Designing a nanobody against Streptomyces arsenate reductase

Target sequence: MEIWINPACSKCRSALTLLDAEGADYTVRRYLEDVPSQGEIREVLERLGLEPWDITRTGEAAAGELGLKEWPRDAGSRERWIAALAEHPELIQRPIITAEDGTAVVARSEDAVRDALSRQTPDA

Starting nanobody (both chains are numbered sequentially, with no antibody numbering scheme): QVQLVETGGGLVQAGGSLRLSCAASGNTFGIFRMGWYRQAPGKQRELVAAIFKLGTTNYADSVQGRFTISRDNAKNAVYLQMNSLTPEDTAVYFCNAVQRAAYPDSPRPSYWGQGTQVTVSS

Modelled complex:
């Protein structure tokens, strides 16, 4: 289990508190310091089952500067969005948990964190 | 809302091969991961292999190099080629599918097949 963390984010701290309370074994990636490549973002999006615009924080200054509201949200623009997330990692929604079953979640709720935990021991 | 049907299980001698198939039907939009789990008597269900829409794969260590998962997106099907089988591979094999949630931070729906028996004789 890996978790992408911004330590300043309350949702990140809440996710870690819940993982610790459940005794989960995880590694931390500080994605603002250890910035993910376009390839890593592409893989994480595949594991999320989401598109890059689904995980873009549109309230960030970089979103306004790039004019992200005007960008198309289609297959032809997908790589442009991924490049923007790699160049401006503050745009990446957090935390993101990659579970041992290979799926990932945007873990901003207790239910999402528990969904990731359930994939360490699949429901029979 | 999604039905998964497994085929290809059976009895095989050690060192042999089997190919499992799983087809998804129903509301298959947004399925982004399909895979295989197995459960032997007295053991917990464990991940065997999984494949994502664009081809990323995950394998259990115990099957790495012997099993190959593949996917046919047009048929909504996933396949598990199992080679060099041993009695330790004897289990019920279940197909699994994970569907995109309505919102990025919501739990994802998960669907299971009924399972197919694989028996490896020594």
């Amino acid at each position: 289990m890996e978790i992408w963390i911004n330590p300043a984010c309350s949702k990140c701290r809440s996710a870690l508190t819940l993982l610790d309370a459940e005794g989960a074994d995880y590694t931390v990636r500080r994605y603002l310091e250890d910035v993910p490549s376009q390839g890593e973002i592409r893989e994480v999006l595949e594991r999320l089952g989401l598109e890059p615009w689904d995980i873009t924080r549109t309230g960030e200054a970089a979103a306004g500067e790039l004019g992200l509201k005007e960008w198309p949200r289609d297959a032809g623009s997908r790589e442009r969005w991924i490049a923007a997330l790699a160049e401006h990692p503050e745009l990446i929604q957090r935390p993101i948990i990659t579970a041992e079953d290979g799926t990932a979640v945007v873990a901003r709720s207790e239910d999402a964190v528990r969904d990731a935990l359930s994939r360490q021991t699949p429901d029979a | 809302q999604v039905q998964l049907v497994e085929t290809g299980g059976g009895l095989v001698q050690a060192g042999g091969s089997l190919r499992l198939s799983c087809a998804a039907s129903g509301n298959t939009f947004g399925i982004f991961r399909m895979g295989w789990y197995r459960q032997a008597p007295g053991k917990q269900r464990e991940l065997v292999a999984a494949i994502f829409k664009l081809g990323t794969t995950n394998y259990a260590d115990s099957v790495q190099g012997r099993f190959t998962i593949s996917r046919d997106n047009a048929k909504n099907a996933v396949y598990l080629q199992m080679n060099s089988l041993t009695p330790e591979d004897t289990a019920v094999y279940f197909c699994n599918a994970v569907q995109r949630a309505a919102y990025p931070d919501s739990p994802r729906p998960s669907y299971w097949g009924q399972g197919t028996q694989v028996t490896v004789s020594s």

All structures and binding effects described here are predicted by computer, and none has been measured in a laboratory.

1. In the binder's CDR2, F52 rests against target E46, R47, G102 and T103, while L54 touches target E46 and hydrogen-bonds to it through the backbone. Could F52P/L54P weaken the interaction? Prediction: Yes, it likely weakens it greatly. No reliable bound structure emerges. The prolines remove an aromatic ring and two backbone NH groups and may distort the loop. The starting design remains the current lead.

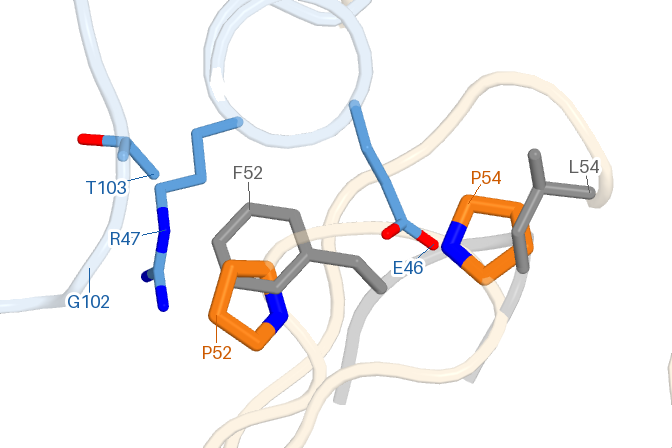
F52P/L54P overlaid on the earlier pose near target E46, R47, G102 and T103, with old side chains gray, new ones orange and target residues blue. Throughout, dashed lines are the polar contacts of just the one model drawn; only those that persist from model to model count as bonds in the text.

2. In CDR3, binder P104 touches target L50. Binder R108 hydrogen-bonds to target T103 and A104, forms a salt bridge with D115 and contacts V105 and R119. Any binding benefit from P104M/R108E? Prediction: None; it is a major liability. This mutant also lacks a dependable pose. An acid facing target D115 could be repelled, though the methionine may share the blame.

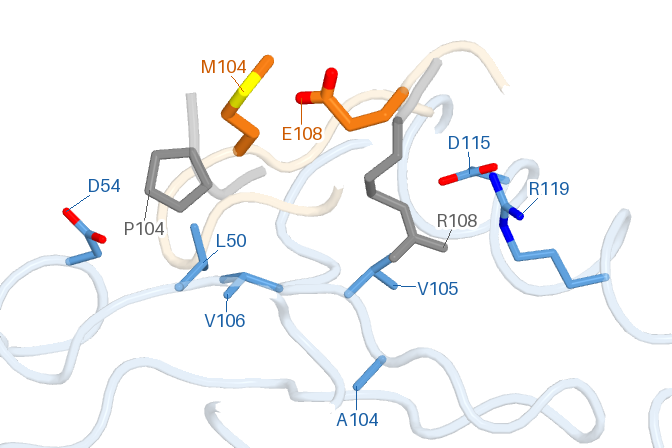
P104M/R108E overlaid on the earlier pose near target L50, A104, D115 and R119.

3. Binder L54 lies against target E46, while binder Q99 has no lasting target contact. Can I order L54R/Q99E without worrying about losing binding? Prediction: Yes, binding should improve. R54 keeps the packing and backbone bond to target E46, and E99 stays out of contact. Arginine may suit this acidic patch despite nearby target R78, but neither mutation is tested alone. This mutant becomes the current lead.

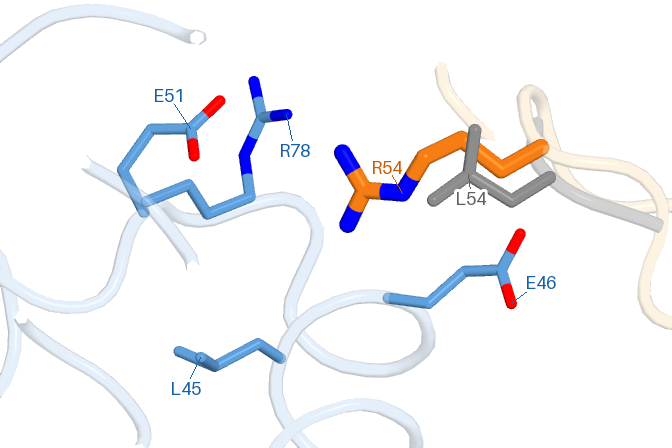
L54R beside target E46, E51 and R78.

4. In CDR1, binder F32 covers target R47, L48 and G49, and binder R54 holds target E46. Could F32L/R54H weaken the interaction? Prediction: Yes, probably by a wide margin. L32 reaches only target G49, while H54 retains the E46 contacts. The loss of the broad ring plausibly matters, and a new backbone bond from binder P104 to target V106 does not compensate.

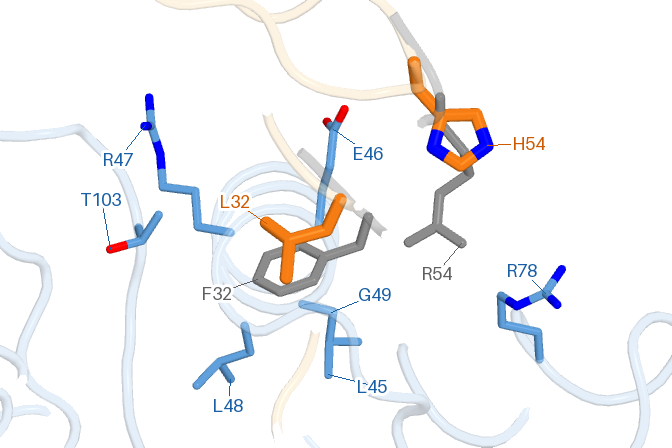
F32L/R54H near target E46, R47, L48 and G49.

5. Binder F52 spans target E46, R47, G102 and T103, and binder P104 now touches target L50, D54 and V106. Any binding benefit from F52R/P104E? Prediction: None; a steep loss is expected. The model finds no convincing complex. Each new charge may face one of the same sign, R52 near target R47 and E104 near target D54.

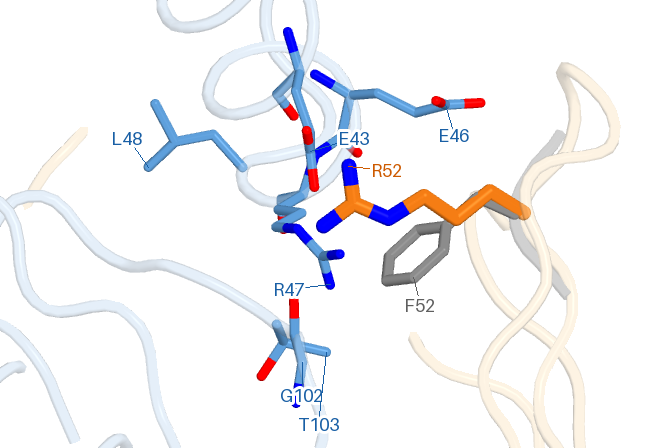
F52R overlaid on the earlier pose near target E46, R47, G102 and T103.

6. Binder R33 forms a salt bridge and a hydrogen bond with target D101 and touches T103, beside the patch under binder F52. Can I order R33F/F52W without losing binding? Prediction: Yes, binding should strengthen. F33 lies against target T103, and W52 covers the same residues as F52. Binder Y37 gains hydrogen bonds to target D101 and R119, and binder N96 gains one to R119, while binder R54, N58 and R108 each lose one. The rearranged interface may fit better overall. This is now the current lead.

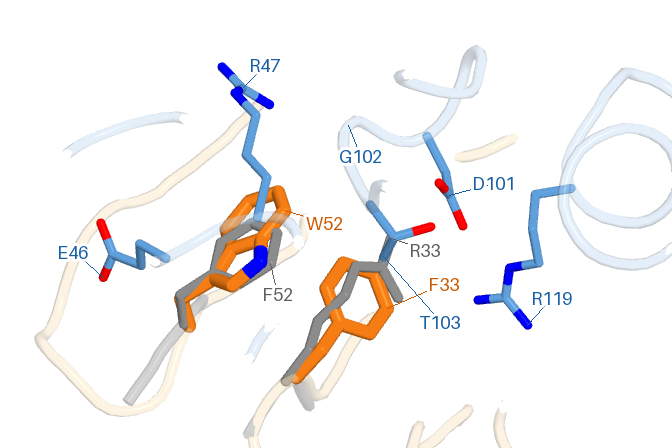
R33F/F52W near target E46, R47, D101, T103 and R119.

7. Binder W52 sits on target E46, R47, G102 and T103, and binder S106 only grazes target D115. Could W52F/S106G weaken the interaction? Prediction: Unlikely; it should strengthen it. F52 keeps all four neighbors, binder F33 reaches target D101, and binder R54 regains its backbone bond to target E46. G106 makes no stable contact, and binder D105 and P107 release target S109, D111 and D115. The smaller ring may fit better, or glycine may relax CDR3. The current lead now carries R33F/L54R/Q99E/S106G.

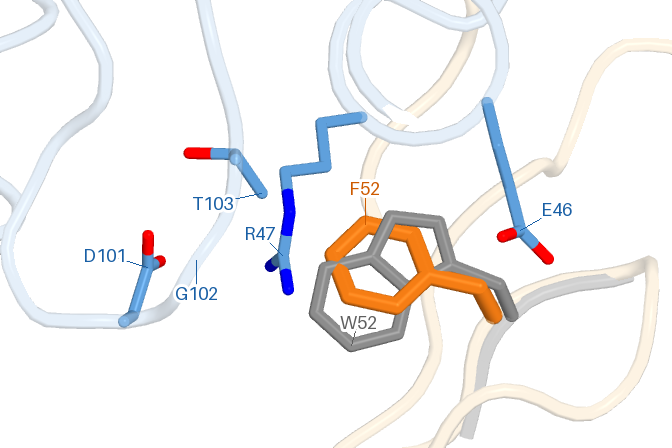
W52F among target E46, R47, G102 and T103.

8. Binder R54 holds target E46 and now forms a salt bridge with E51. Binder R100 forms one with target D54, touches L50 and hydrogen-bonds to the G49 backbone. Any binding benefit from R54P/R100F? Prediction: None; it is a serious liability. P54 merely touches target E46, F100 touches G49, and binder F52 slips off E46. Losing both salt bridges and both hydrogen bonds is the likely cause.

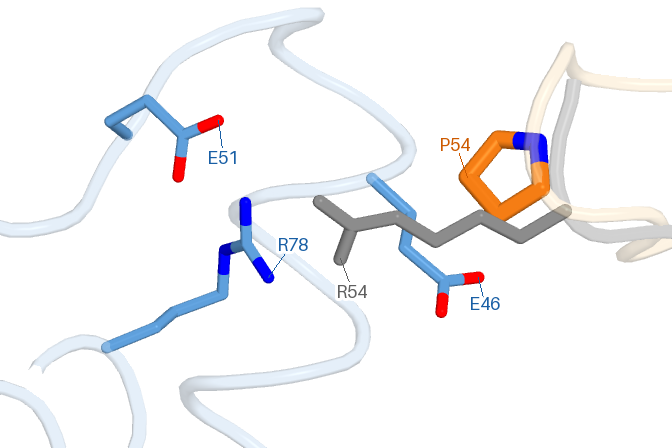
R54P near target E46, E51 and R78.

9. Binder F52 links target E46 and R47 with G102 and T103, while binder R100 engages target G49, L50 and D54. Can I order F52L/R100G without losing binding? Prediction: No, binding likely drops. L52 keeps only target E46 and R47, and G100 just brushes G49. Both replacements appear too short to span their sites.

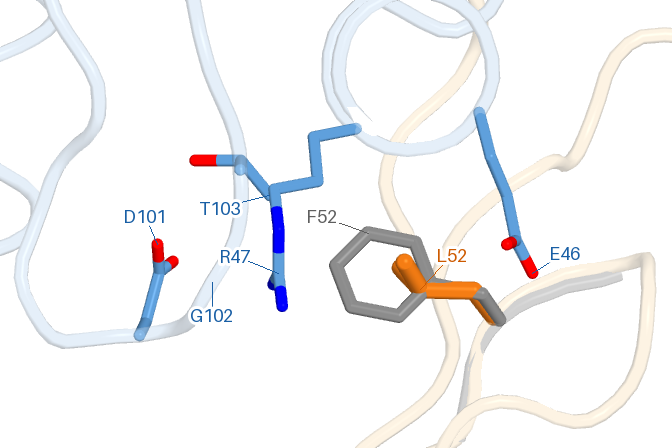
F52L near target E46, R47, G102 and T103.

10. Binder F32 rests on target L48 and G49, and binder R108 ties together target T103, A104, V105 and D115. Could F32D/R108N weaken the interaction? Prediction: Yes, likely severely. No trustworthy pose is found. Aspartate is probably a poor partner for a nonpolar patch, and asparagine lacks arginine's reach and charge.

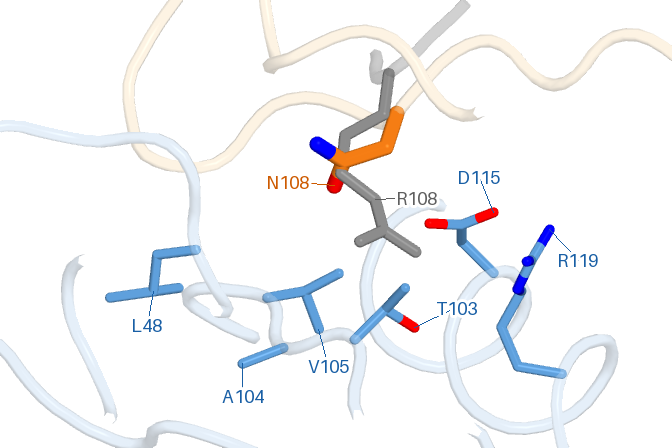
R108N near target T103, A104, V105 and D115.

11. Binder T56 hydrogen-bonds to target E46, and binder V98 skims target R119. Any binding benefit from T56H/V98E? Prediction: None; binding should fall sharply. H56 does bond to target E46 and R47, and E98 forms a salt bridge with R119. However, binder Y37 loses its bonds to target D101 and R119, and binder F33 leaves D101. The new contacts may displace more valuable ones.

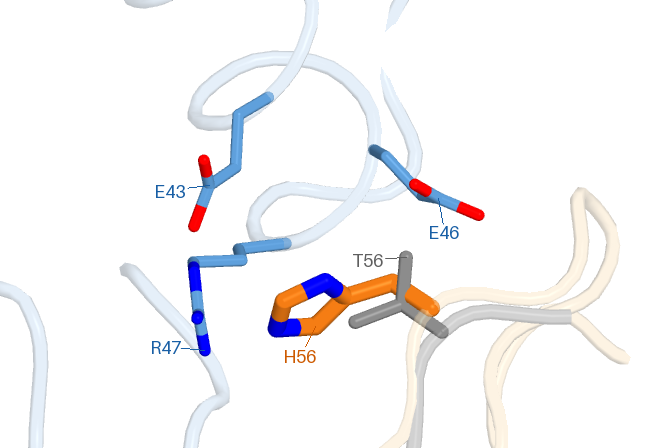
T56H beside target E43, E46 and R47.

12. Binder F32 lies on target L48 and G49, and binder N96 hydrogen-bonds to target R119. Can I order F32L/N96S without losing binding? Prediction: No, a large drop is likely. L32 makes only glancing contacts, S96 loses target R119, and both bonds from binder Y37 disappear. CDR3 gains contacts with target L50, V106 and R119, apparently too little to offset these losses.

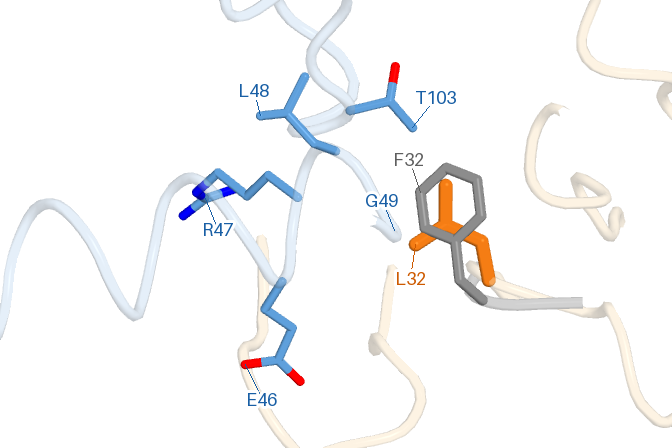
F32L near target R47, L48 and G49.

13. Binder R108 pairs with target D115 and bonds to T103 and A104, while binder S110 lightly touches target R119. Could R108E/S110D weaken the interaction? Prediction: Yes, it likely weakens it greatly. E108 still contacts target V105 and D115, but loses T103 and A104 and replaces the salt bridge with probable repulsion. D110 finds no partner, and binder Y37 loses target R119.

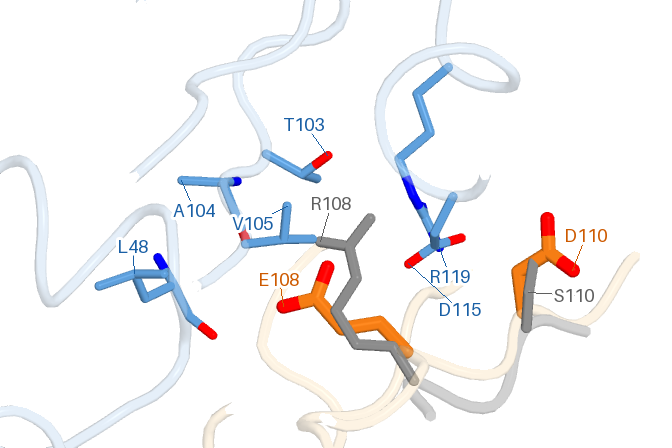
R108E/S110D near target T103, A104, D115 and R119.

14. Binder F32 covers target L48 and G49, and binder F52 covers target E46, R47, G102 and T103. Any binding benefit from F32S/F52I? Prediction: None; the expected loss is large. S32 scarcely reaches target G49, I52 keeps only E46, and binder R54 loses its backbone bond. The smaller side chains probably leave this surface poorly covered.

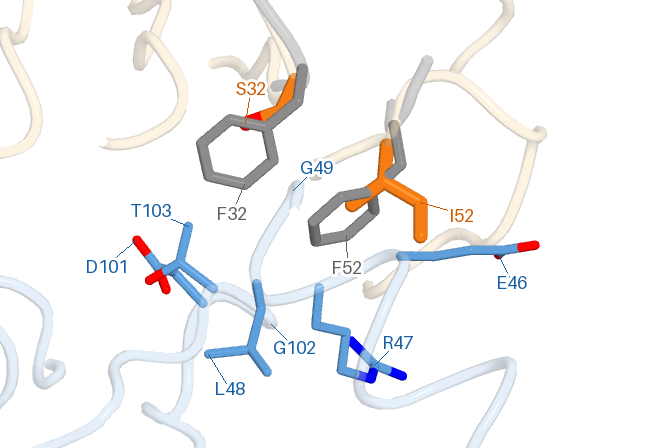
F32S/F52I near target E46, L48, G49 and T103.

15. Binder T56 hydrogen-bonds to target E46, and binder P104 touches target D54. Can I order T56N/P104H without losing binding? Prediction: Yes, binding should hold steady. N56 has only faint contact with target E46, but H104 touches both L50 and D54, and CDR3 gains contacts with target D111 and D115. Gains and losses may cancel, and the current lead stays unchanged.

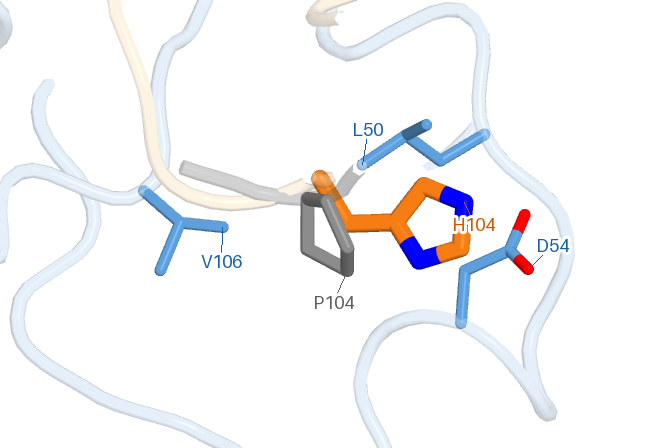
P104H near target L50, D54 and V106.

16. Binder R100 engages target G49, L50 and D54, while binder S110 grazes target R119. Could R100K/S110T weaken the interaction? Prediction: Yes, it likely does. T110 behaves much like serine, but K100 loses the salt bridge and hydrogen bond and hardly reaches target G49. Positive charge alone seems insufficient, perhaps because arginine's branched tip can bond to two partners at once.

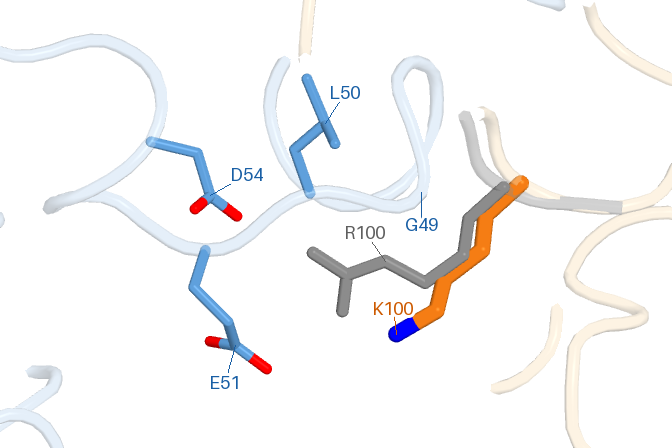
R100K near target G49, L50 and D54.

17. Binder F52 sits against target E46, R47, G102 and T103, and binder R100 bridges target G49 and D54. Any binding benefit from F52R/R100N? Prediction: None; it is a heavy liability. R52 forms salt bridges with target E43 and E46 and bonds to G102, but lies close to the positive R47. N100 keeps the bond to target G49 yet loses L50 and D54, and binder R54 loses its backbone bond. The new charge pairs apparently cannot replace what is lost.

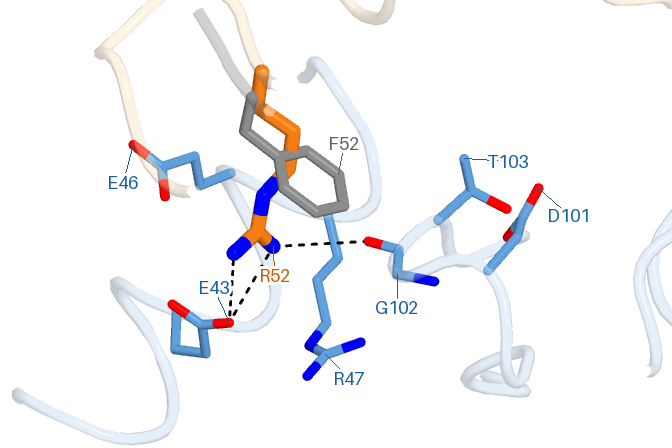
F52R near target E43, E46, R47 and G102.

The best design overall is mutant 7, which carries R33F/L54R/Q99E/S106G and is predicted to bind far better than the start.

Final sequence: QVQLVETGGGLVQAGGSLRLSCAASGNTFGIFFMGWYRQAPGKQRELVAAIFKRGTTNYADSVQGRFTISRDNAKNAVYLQMNSLTPEDTAVYFCNAVERAAYPDGPRPSYWGQGTQVTVSS

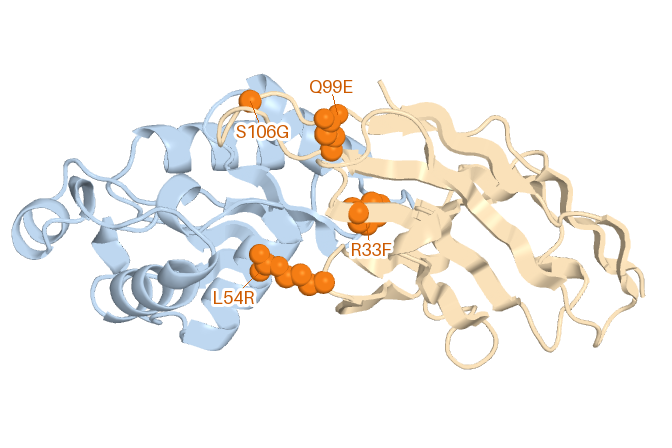
The final complex, with the target pale blue, the binder pale orange and side chains that differ from the start as orange spheres.

What does this target want from a binder? The predictions favor aromatic rings at binder positions 32 and 52: phenylalanine over target L48 and G49, and phenylalanine or tryptophan across target E46, R47, G102 and T103. They also favor arginine at binder 100, reaching target G49 and D54, and at binder 108, reaching target T103, A104 and D115. Support comes from binder F33 on target D101 and T103, binder R54 beside target E46 and E51, and hydrogen bonds from binder Y37 and N96 to target R119. Binder positions 56 and 104 appear to allow some variation.

Because the mutations come in pairs, individual roles remain inferences. The predictions argue against nonaromatic residues at binder 32 or 52, proline in this part of CDR2, an acid facing target D115, and replacing binder R100, even with lysine. They also disfavor adding a salt bridge at the expense of established packing and hydrogen bonds.